Student: The target is a glutamyl-tRNA amidotransferase from Bacilli, possibly just one domain of it: MSQLKDRLMADIKTAMKEKDQMKKGVINLLRAGLQNEELELKRELTEEEEIKIVQRELKQTKQSLEEAQKANREDIVEAEKAKVVIVESYLPKQMNVDEVKELIGTLGIAKDTPMGQAIGTVMKEVAGRAEGKTVSQAVKEYLQN

The starting minibinder is: SEEEEEDEEFLRFIAAQQLAFARRFLRKARREGASDEEIRELARDLRKMFPREMRLAIDVIRRSQ

Predicted complex (target, then binder):
């Protein structure tokens, strides 16, 4: 059972107890997105795949926010901003180069590790929380230091 | 008790959402030309892929009878 799906289920219960209709709706939209993809693939999603689905929903919500801003619809803007905050809470923060370098240090990767091997190890550890370009740059910088 | 009523409301919400999801998915497939056999297969997939959610839905239906 994925930890994200467990969190979403628990958070719906909390949102209902707190009478937070927006949070309930956003979380259920995320659940539906995950379920739809799992059914298309006929298997459970990996953690990285789950993160990509949530990022897709975040992108769509940010596009709606931008459209509302262009239309000067302040009521919609405030609603979409709140939805962005909720969706972002289900993503790990995307790591920048410095954060990936810090992770590399905690993994104990030897400075003489071949770059390709180090990139592979780090990509596995970030689990989709950093782009390949970011990981490659971080590994390069870490091994050169 | 209040906790039991909150749990029951939660289970009903999850059951309703799961049934709505299943219905939308099967109707979409039918509109796109799925055969009766393909629809039965998709329905089986829904039950196999989401056993926790389907258990919750079944529990709610049993309580409402």
């Amino acid at each position: 059972m994925s930890q994200l799906k467990d969190r979403l289920m628990a958070d719906i219960k909390t949102a209902m107890k707190e009478k937070d209709q927006m949070k309930k709706g956003v979380i259920n939209l995320l659940r539906a997105g995950l379920q739809n993809e799992e059914l298309e693939l006929k298997r459970e999603l990996t953690e990285e795949e789950e993160i990509k689905i949530v990022q897709r929903e975040l992108k769509q919500t940010k596009q709606s926010l931008e459209e509302a801003q262009k239309a000067n619809r302040e009521d919609i803007v405030e609603a979409e901003k709140a939805k962005v905050v909720i969706v972002e809470s289900y993503l790990p923060k995307q790591m920048n180069v410095d954060e990936v370098k810090e992770l590399i240090g905690t993994l104990g990767i030897a400075k003489d590790t071949p770059m390709g091997q180090a990139i592979g190890t780090v990509m596995k550890e970030v689990a989709g929380r950093a782009e390949g370009k970011t990981v490659s740059q971080a590994v390069k910088e870490y091994l050169q230091n | 008790s209040e906790e039991e009523e909150e749990d029951e409301e939660f289970l009903r919400f999850i059951a309703a959402q799961q049934l709505a999801f299943a219905r939308r998915f099967l109707r979409k497939a039918r509109r796109e030309g799925a055969s009766d056999e393909e629809i039965r297969e998709l329905a089986r997939d829904l039950r196999k892929m989401f056993p926790r959610e389907m258990r919750l839905a079944i529990d709610v239906i049993r309580r409402s009878q």

Tutor: All the structures and binding effects we discuss are computed predictions, with no laboratory measurement behind them.

Student: What happens with F21→L and F25→M, both in the binder's first helix?

Tutor: This variant is predicted to bind worse than the parent, the best design so far. Binder F21 lies against target Q35, N36 and L39, whereas leucine reaches only Q35. Methionine at 25 keeps the contact with target L39. Losing the broad ring at 21 may be the cost, but the replacements come together, so we cannot separate them.

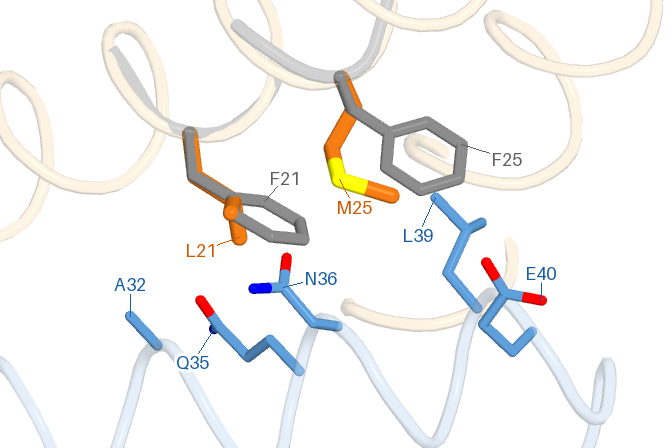
F21→L and F25→M near target Q35, N36 and L39, with old side chains gray, new ones orange and target residues blue. These views use one predicted model apiece and draw its polar contacts as dashes; the discussion ignores those that don't recur across predictions.

Student: And E6→K, early in that helix?

Tutor: Predicted affinity falls. Binder E6 only grazes target K17, and the lysine finds no stable partner. Putting a positive charge near a target lysine may be unfavorable, though so faint a contact explains little.

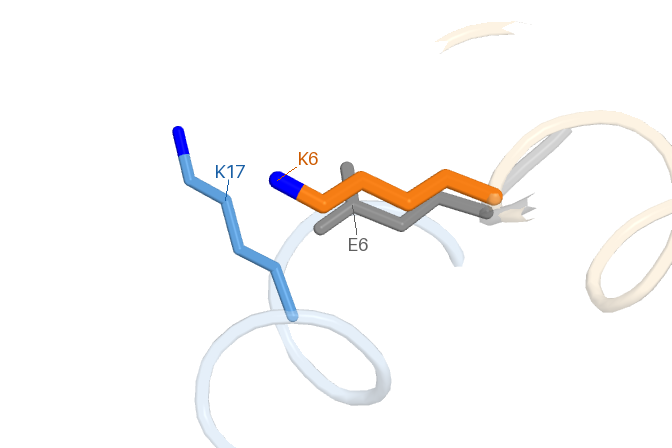
E6→K beside target K17.

Student: How about E9→D?

Tutor: The prediction is essentially unchanged, and the parent stays. Binder E9 rests on target M16, which the shorter aspartate hardly reaches. That contact seems to contribute little.

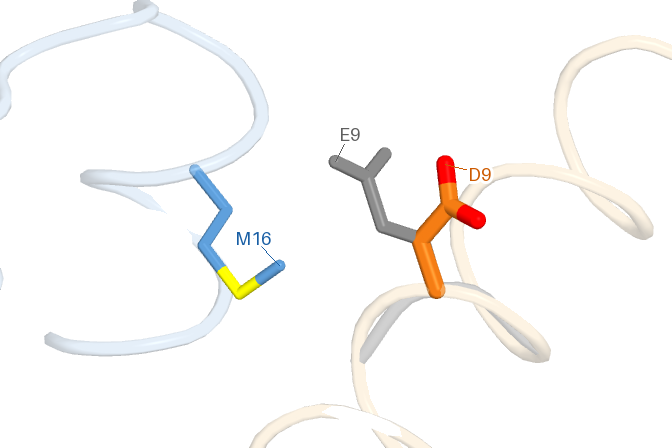
E9→D beside target M16.

Student: What does F10→Y do?

Tutor: It comes out behind in the prediction. Binder F10 sits against target M9, I12 and K13. Tyrosine keeps I12 and K13 but trades M9 for M16, while binder Q17 gains a hydrogen bond to target R31. The added hydroxyl may fit poorly on this largely greasy patch and shift the ring.

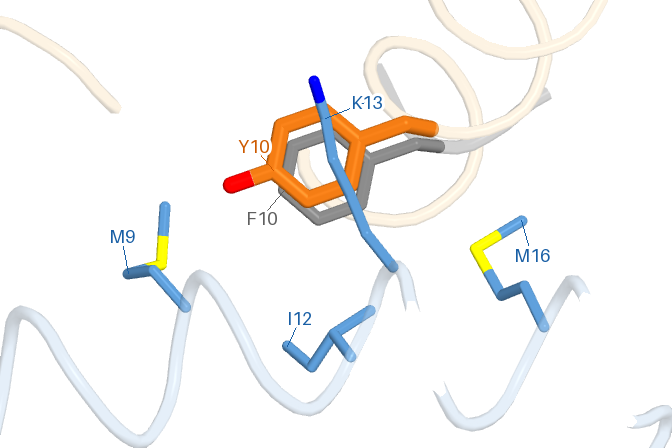
F10→Y among target M9, I12, K13 and M16.

Student: What about E9→M with Q17→K?

Tutor: The pair is predicted to bind much worse, with no reliable placement on the target. In the parent, binder E9 touches target M16, and binder Q17 lies against target N28 and hydrogen-bonds to it. Lysine could disturb that bond and bring positive charge near target R31. That makes 17 the likelier culprit, though it is not isolated here.

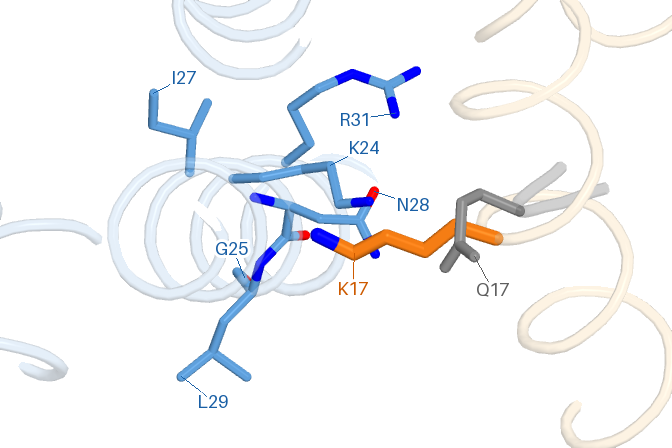
Q17→K laid onto the parent's pose, near target K24, N28 and R31.

Student: Suppose we combine Q17→N with F50→A, in the second helix?

Tutor: Predicted affinity drops sharply, and the binding arrangement is uncertain. Asparagine shortens the side chain that reaches target N28, while alanine removes a ring lying on target Q35, E38 and L39. Either change, or their combination, could be responsible.

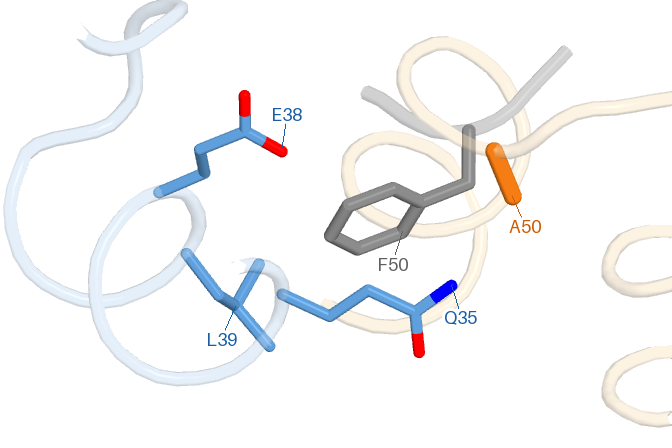
F50→A laid onto the parent's pose, beside target Q35, E38 and L39.

Student: And Q17→H alone?

Tutor: It comes out far behind in the prediction, again without a dependable pose. This time position 17 alone is responsible. Histidine can form hydrogen bonds, but its rigid ring may be unable to meet target N28 as glutamine does.

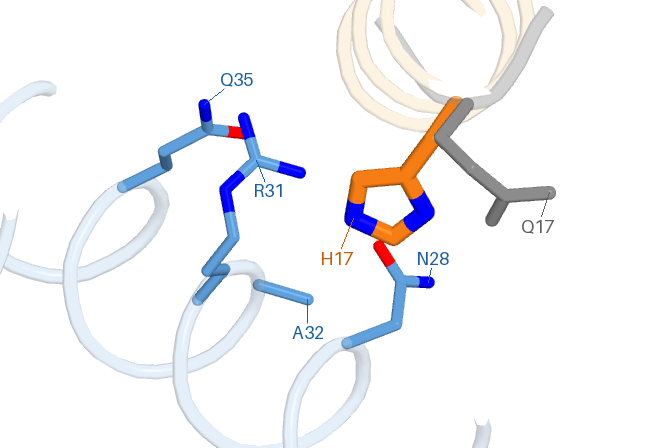
Q17→H laid onto the parent's pose, near target N28, R31, A32 and Q35.

Student: How does E9→K with R52→L fare?

Tutor: It is predicted to bind about as well as the parent, which we keep. Lysine at 9 just brushes target M16, and leucine at 52 gives up the arginine's salt bridge to target D6. Neither original contact looks essential in this parent.

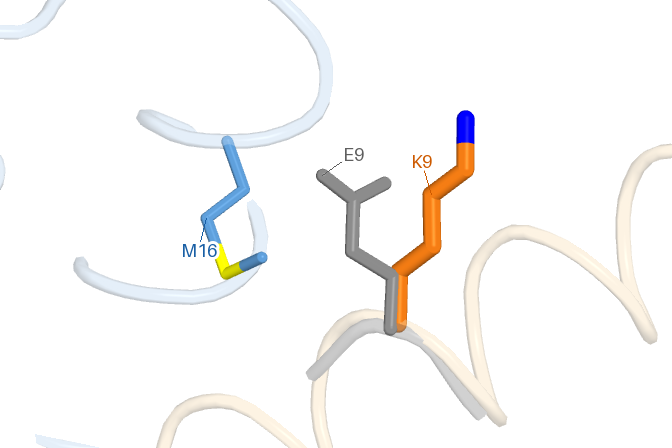
E9→K beside target M16.

Student: What about D45→K and R52→M, both in the second helix?

Tutor: Predicted affinity holds roughly level, so the parent remains. Binder D45's salt bridge to target K42 gives way to like charges close together, and the bridge from 52 to target D6 disappears. Binder M49 gains contact with target L39. That packing may compensate, or these bridges may be worth little, as is common when water competes for charged groups.

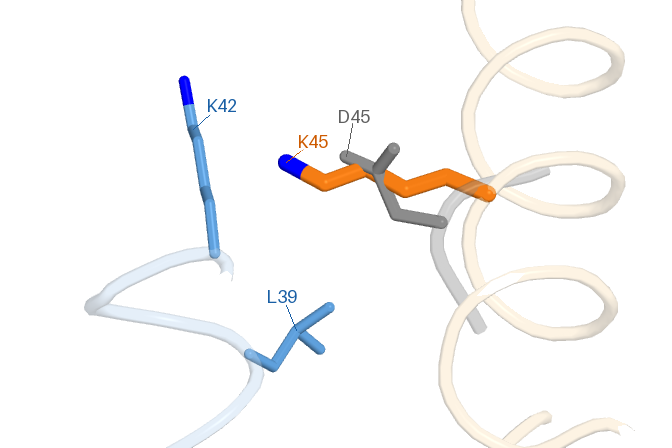
D45→K near target L39 and K42.

Student: And F50→S with R52→K?

Tutor: This variant is predicted to bind far worse, and no trustworthy pose emerges. Serine puts a small polar group where the ring meets target Q35, E38 and L39, and lysine shortens the side chain reaching target D6. Since other variants tolerate losing R52, I suspect the serine, but that is an inference.

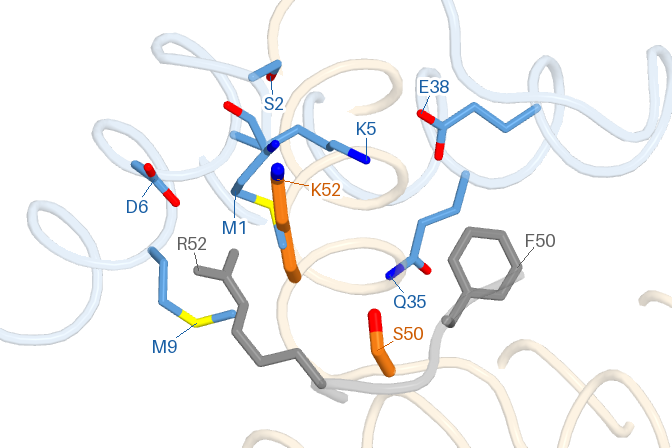
F50→S and R52→K laid onto the parent's pose, near target D6, M9, Q35 and E38.

Student: What happens with F25→H?

Tutor: Predicted affinity rises, and this variant becomes the parent. Like phenylalanine, histidine lies against target L39, but it also hydrogen-bonds to target N36. Binder L42 now touches L39 too. A ring with polar nitrogens seems well suited to a spot where a leucine and an amide sit side by side.

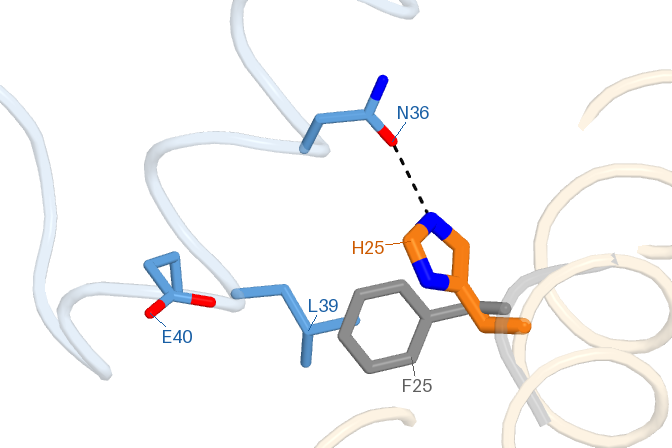
F25→H beside target N36, L39 and E40.

Student: On that parent, how about F10→Y with Q18→L?

Tutor: The pair lands far behind in the prediction, with no convincing placement. Tyrosine at 10 is already unfavorable alone in the starting design, and leucine cannot make binder Q18's hydrogen bond to target Q35. The larger setback suggests that bond matters, although Q18→L is not seen by itself.

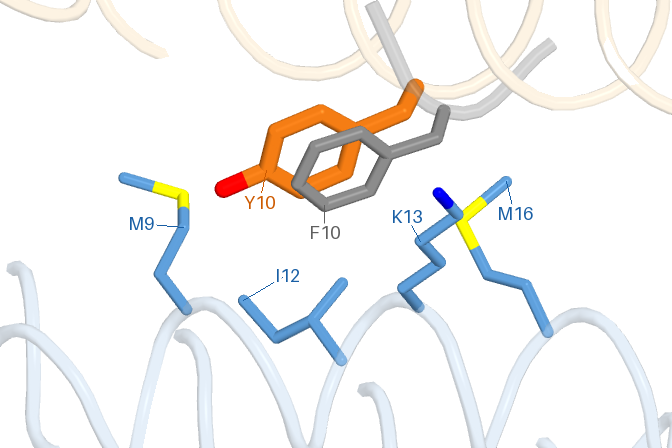
F10→Y laid onto the parent's pose, among target M9, I12, K13 and M16.

Student: What about I39→L with F50→A?

Tutor: This variant is predicted to bind better, so both replacements carry forward. Binder position 39 has no lasting target contact before or after, and alanine at 50 gives up the ring's contacts with target Q35, E38 and L39. However, binder M49 moves from target K42 and R43 onto Q35 and L39, and binder P51 meets target M9.

Removing the ring may let the second helix settle differently, though neither replacement can take sole credit. F50→A also appears in the poorly predicted variant with Q17→N, so its companions and parent evidently matter.

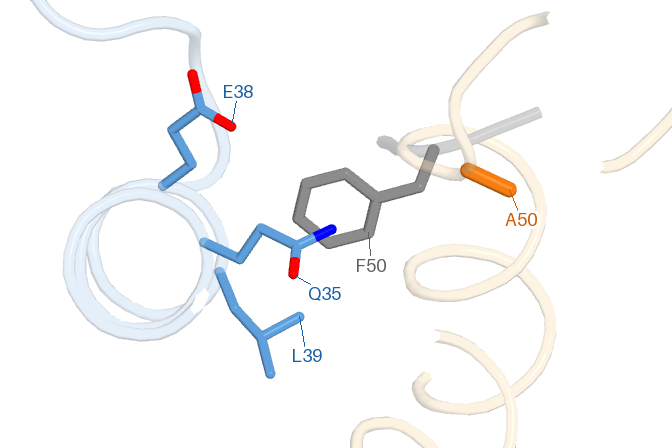
F50→A beside target Q35, E38 and L39.

Student: And F21→Q with E53→D?

Tutor: Predicted affinity falls steeply, leaving no credible pose. Glutamine removes the aromatic face that covers target Q35, N36 and L39, and aspartate shortens a side chain resting on target M9. Both variants that replace F21 lose ground, which suggests the ring matters, but each carries another replacement.

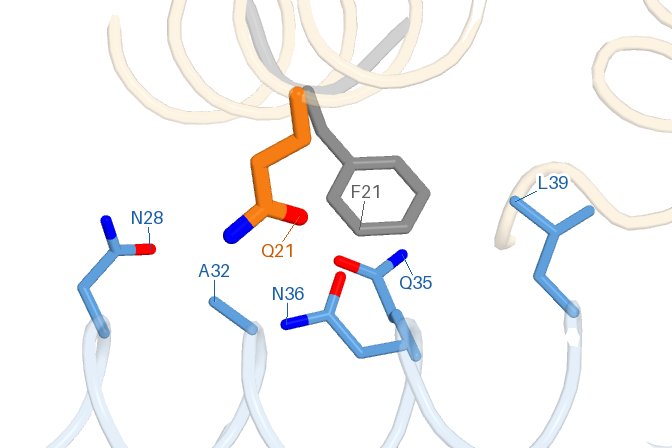
F21→Q laid onto the parent's pose, near target A32, Q35, N36 and L39.

Student: How does H25→Q with P51→I do?

Tutor: It is predicted to bind much worse, and its position on the target is unresolved. Glutamine may not reproduce histidine's combination of bonding to target N36 and covering target L39. Replacing proline, which touches target M9, could also alter the local backbone. We cannot tell which matters more.

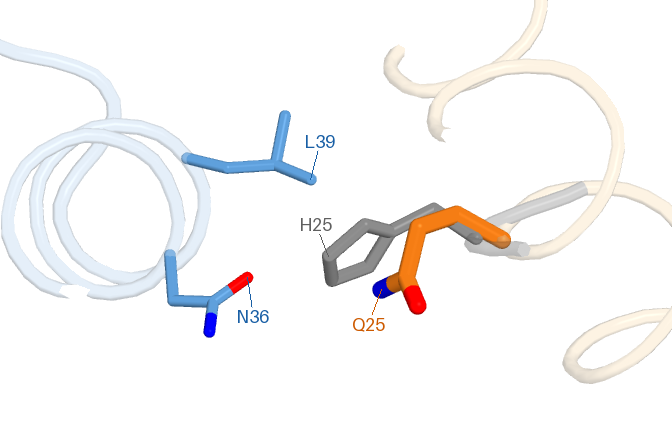
H25→Q laid onto the parent's pose, beside target N36 and L39.

Student: What about Q17→D with E53→Y?

Tutor: This variant comes out ahead in the prediction and becomes the parent. Aspartate at 17 keeps the hydrogen bond to target N28 and adds a salt bridge to target R31. Its negative charge may be what distinguishes it from the similarly sized asparagine. At 53, glutamate's contact with target M9 gives way to a tyrosine that lies against target K5 and Q35 and hydrogen-bonds to target E38.

Elsewhere, binder E41 pairs with target K42, and binder R52 pairs with target E38 and touches E44. Some packing is lost, including binder I14 on target I12 and binder P51 on target M9. Both replacements make plausible gains, but their shares are unknown.

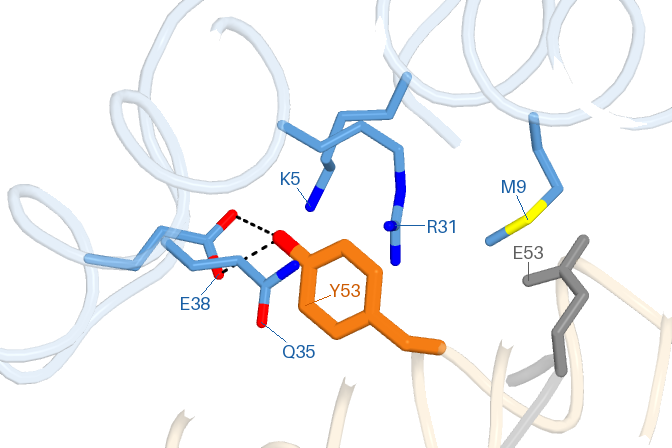
E53→Y near target K5, M9, Q35 and E38, with the old binder laid onto the new pose.

Student: Which design is best overall?

Tutor: The one carrying Q17→D, F25→H, I39→L, F50→A and E53→Y. It is predicted to bind far better than the start, with a confidently modelled interface.

Its sequence is: SEEEEEDEEFLRFIAADQLAFARRHLRKARREGASDEELRELARDLRKMAPRYMRLAIDVIRRSQ

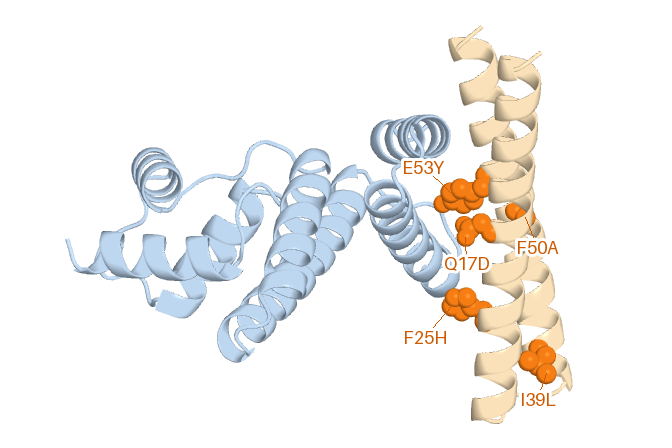
The whole final complex, with the target pale blue, the binder pale orange and side chains that differ from the start as orange spheres.

Student: So what does this target want from a binder?

Tutor: The predictions favor nonpolar packing with well-placed polar partners alongside it. On the binder's first helix, that means phenylalanine at 10 against target M9 and K13, and at 21 across target Q35, N36 and L39. Binder F13 also covers target I12 and M16, though no variant tests it. The favored polar side chains are aspartate at 17 for target N28 and R31, glutamine at 18 for target R31 and Q35, and histidine at 25 for target N36.

On the second helix, the best predicted design surrounds target L39 with binder L42, L46 and M49, and covers target M9 with binder L56, A57 and V60. It has alanine at 50, alongside leucine at 39, and a tyrosine at 53 that reaches target E38. Binder positions 9, 45 and 52 look more forgiving, at least in the starting design.

The predictions argue against lysine at 6, tyrosine at 10 and histidine at 17. With less certainty, because the evidence comes from paired replacements, they also disfavor lysine or asparagine at 17, leucine at 18, serine at 50, and losing the ring at 21 or 25.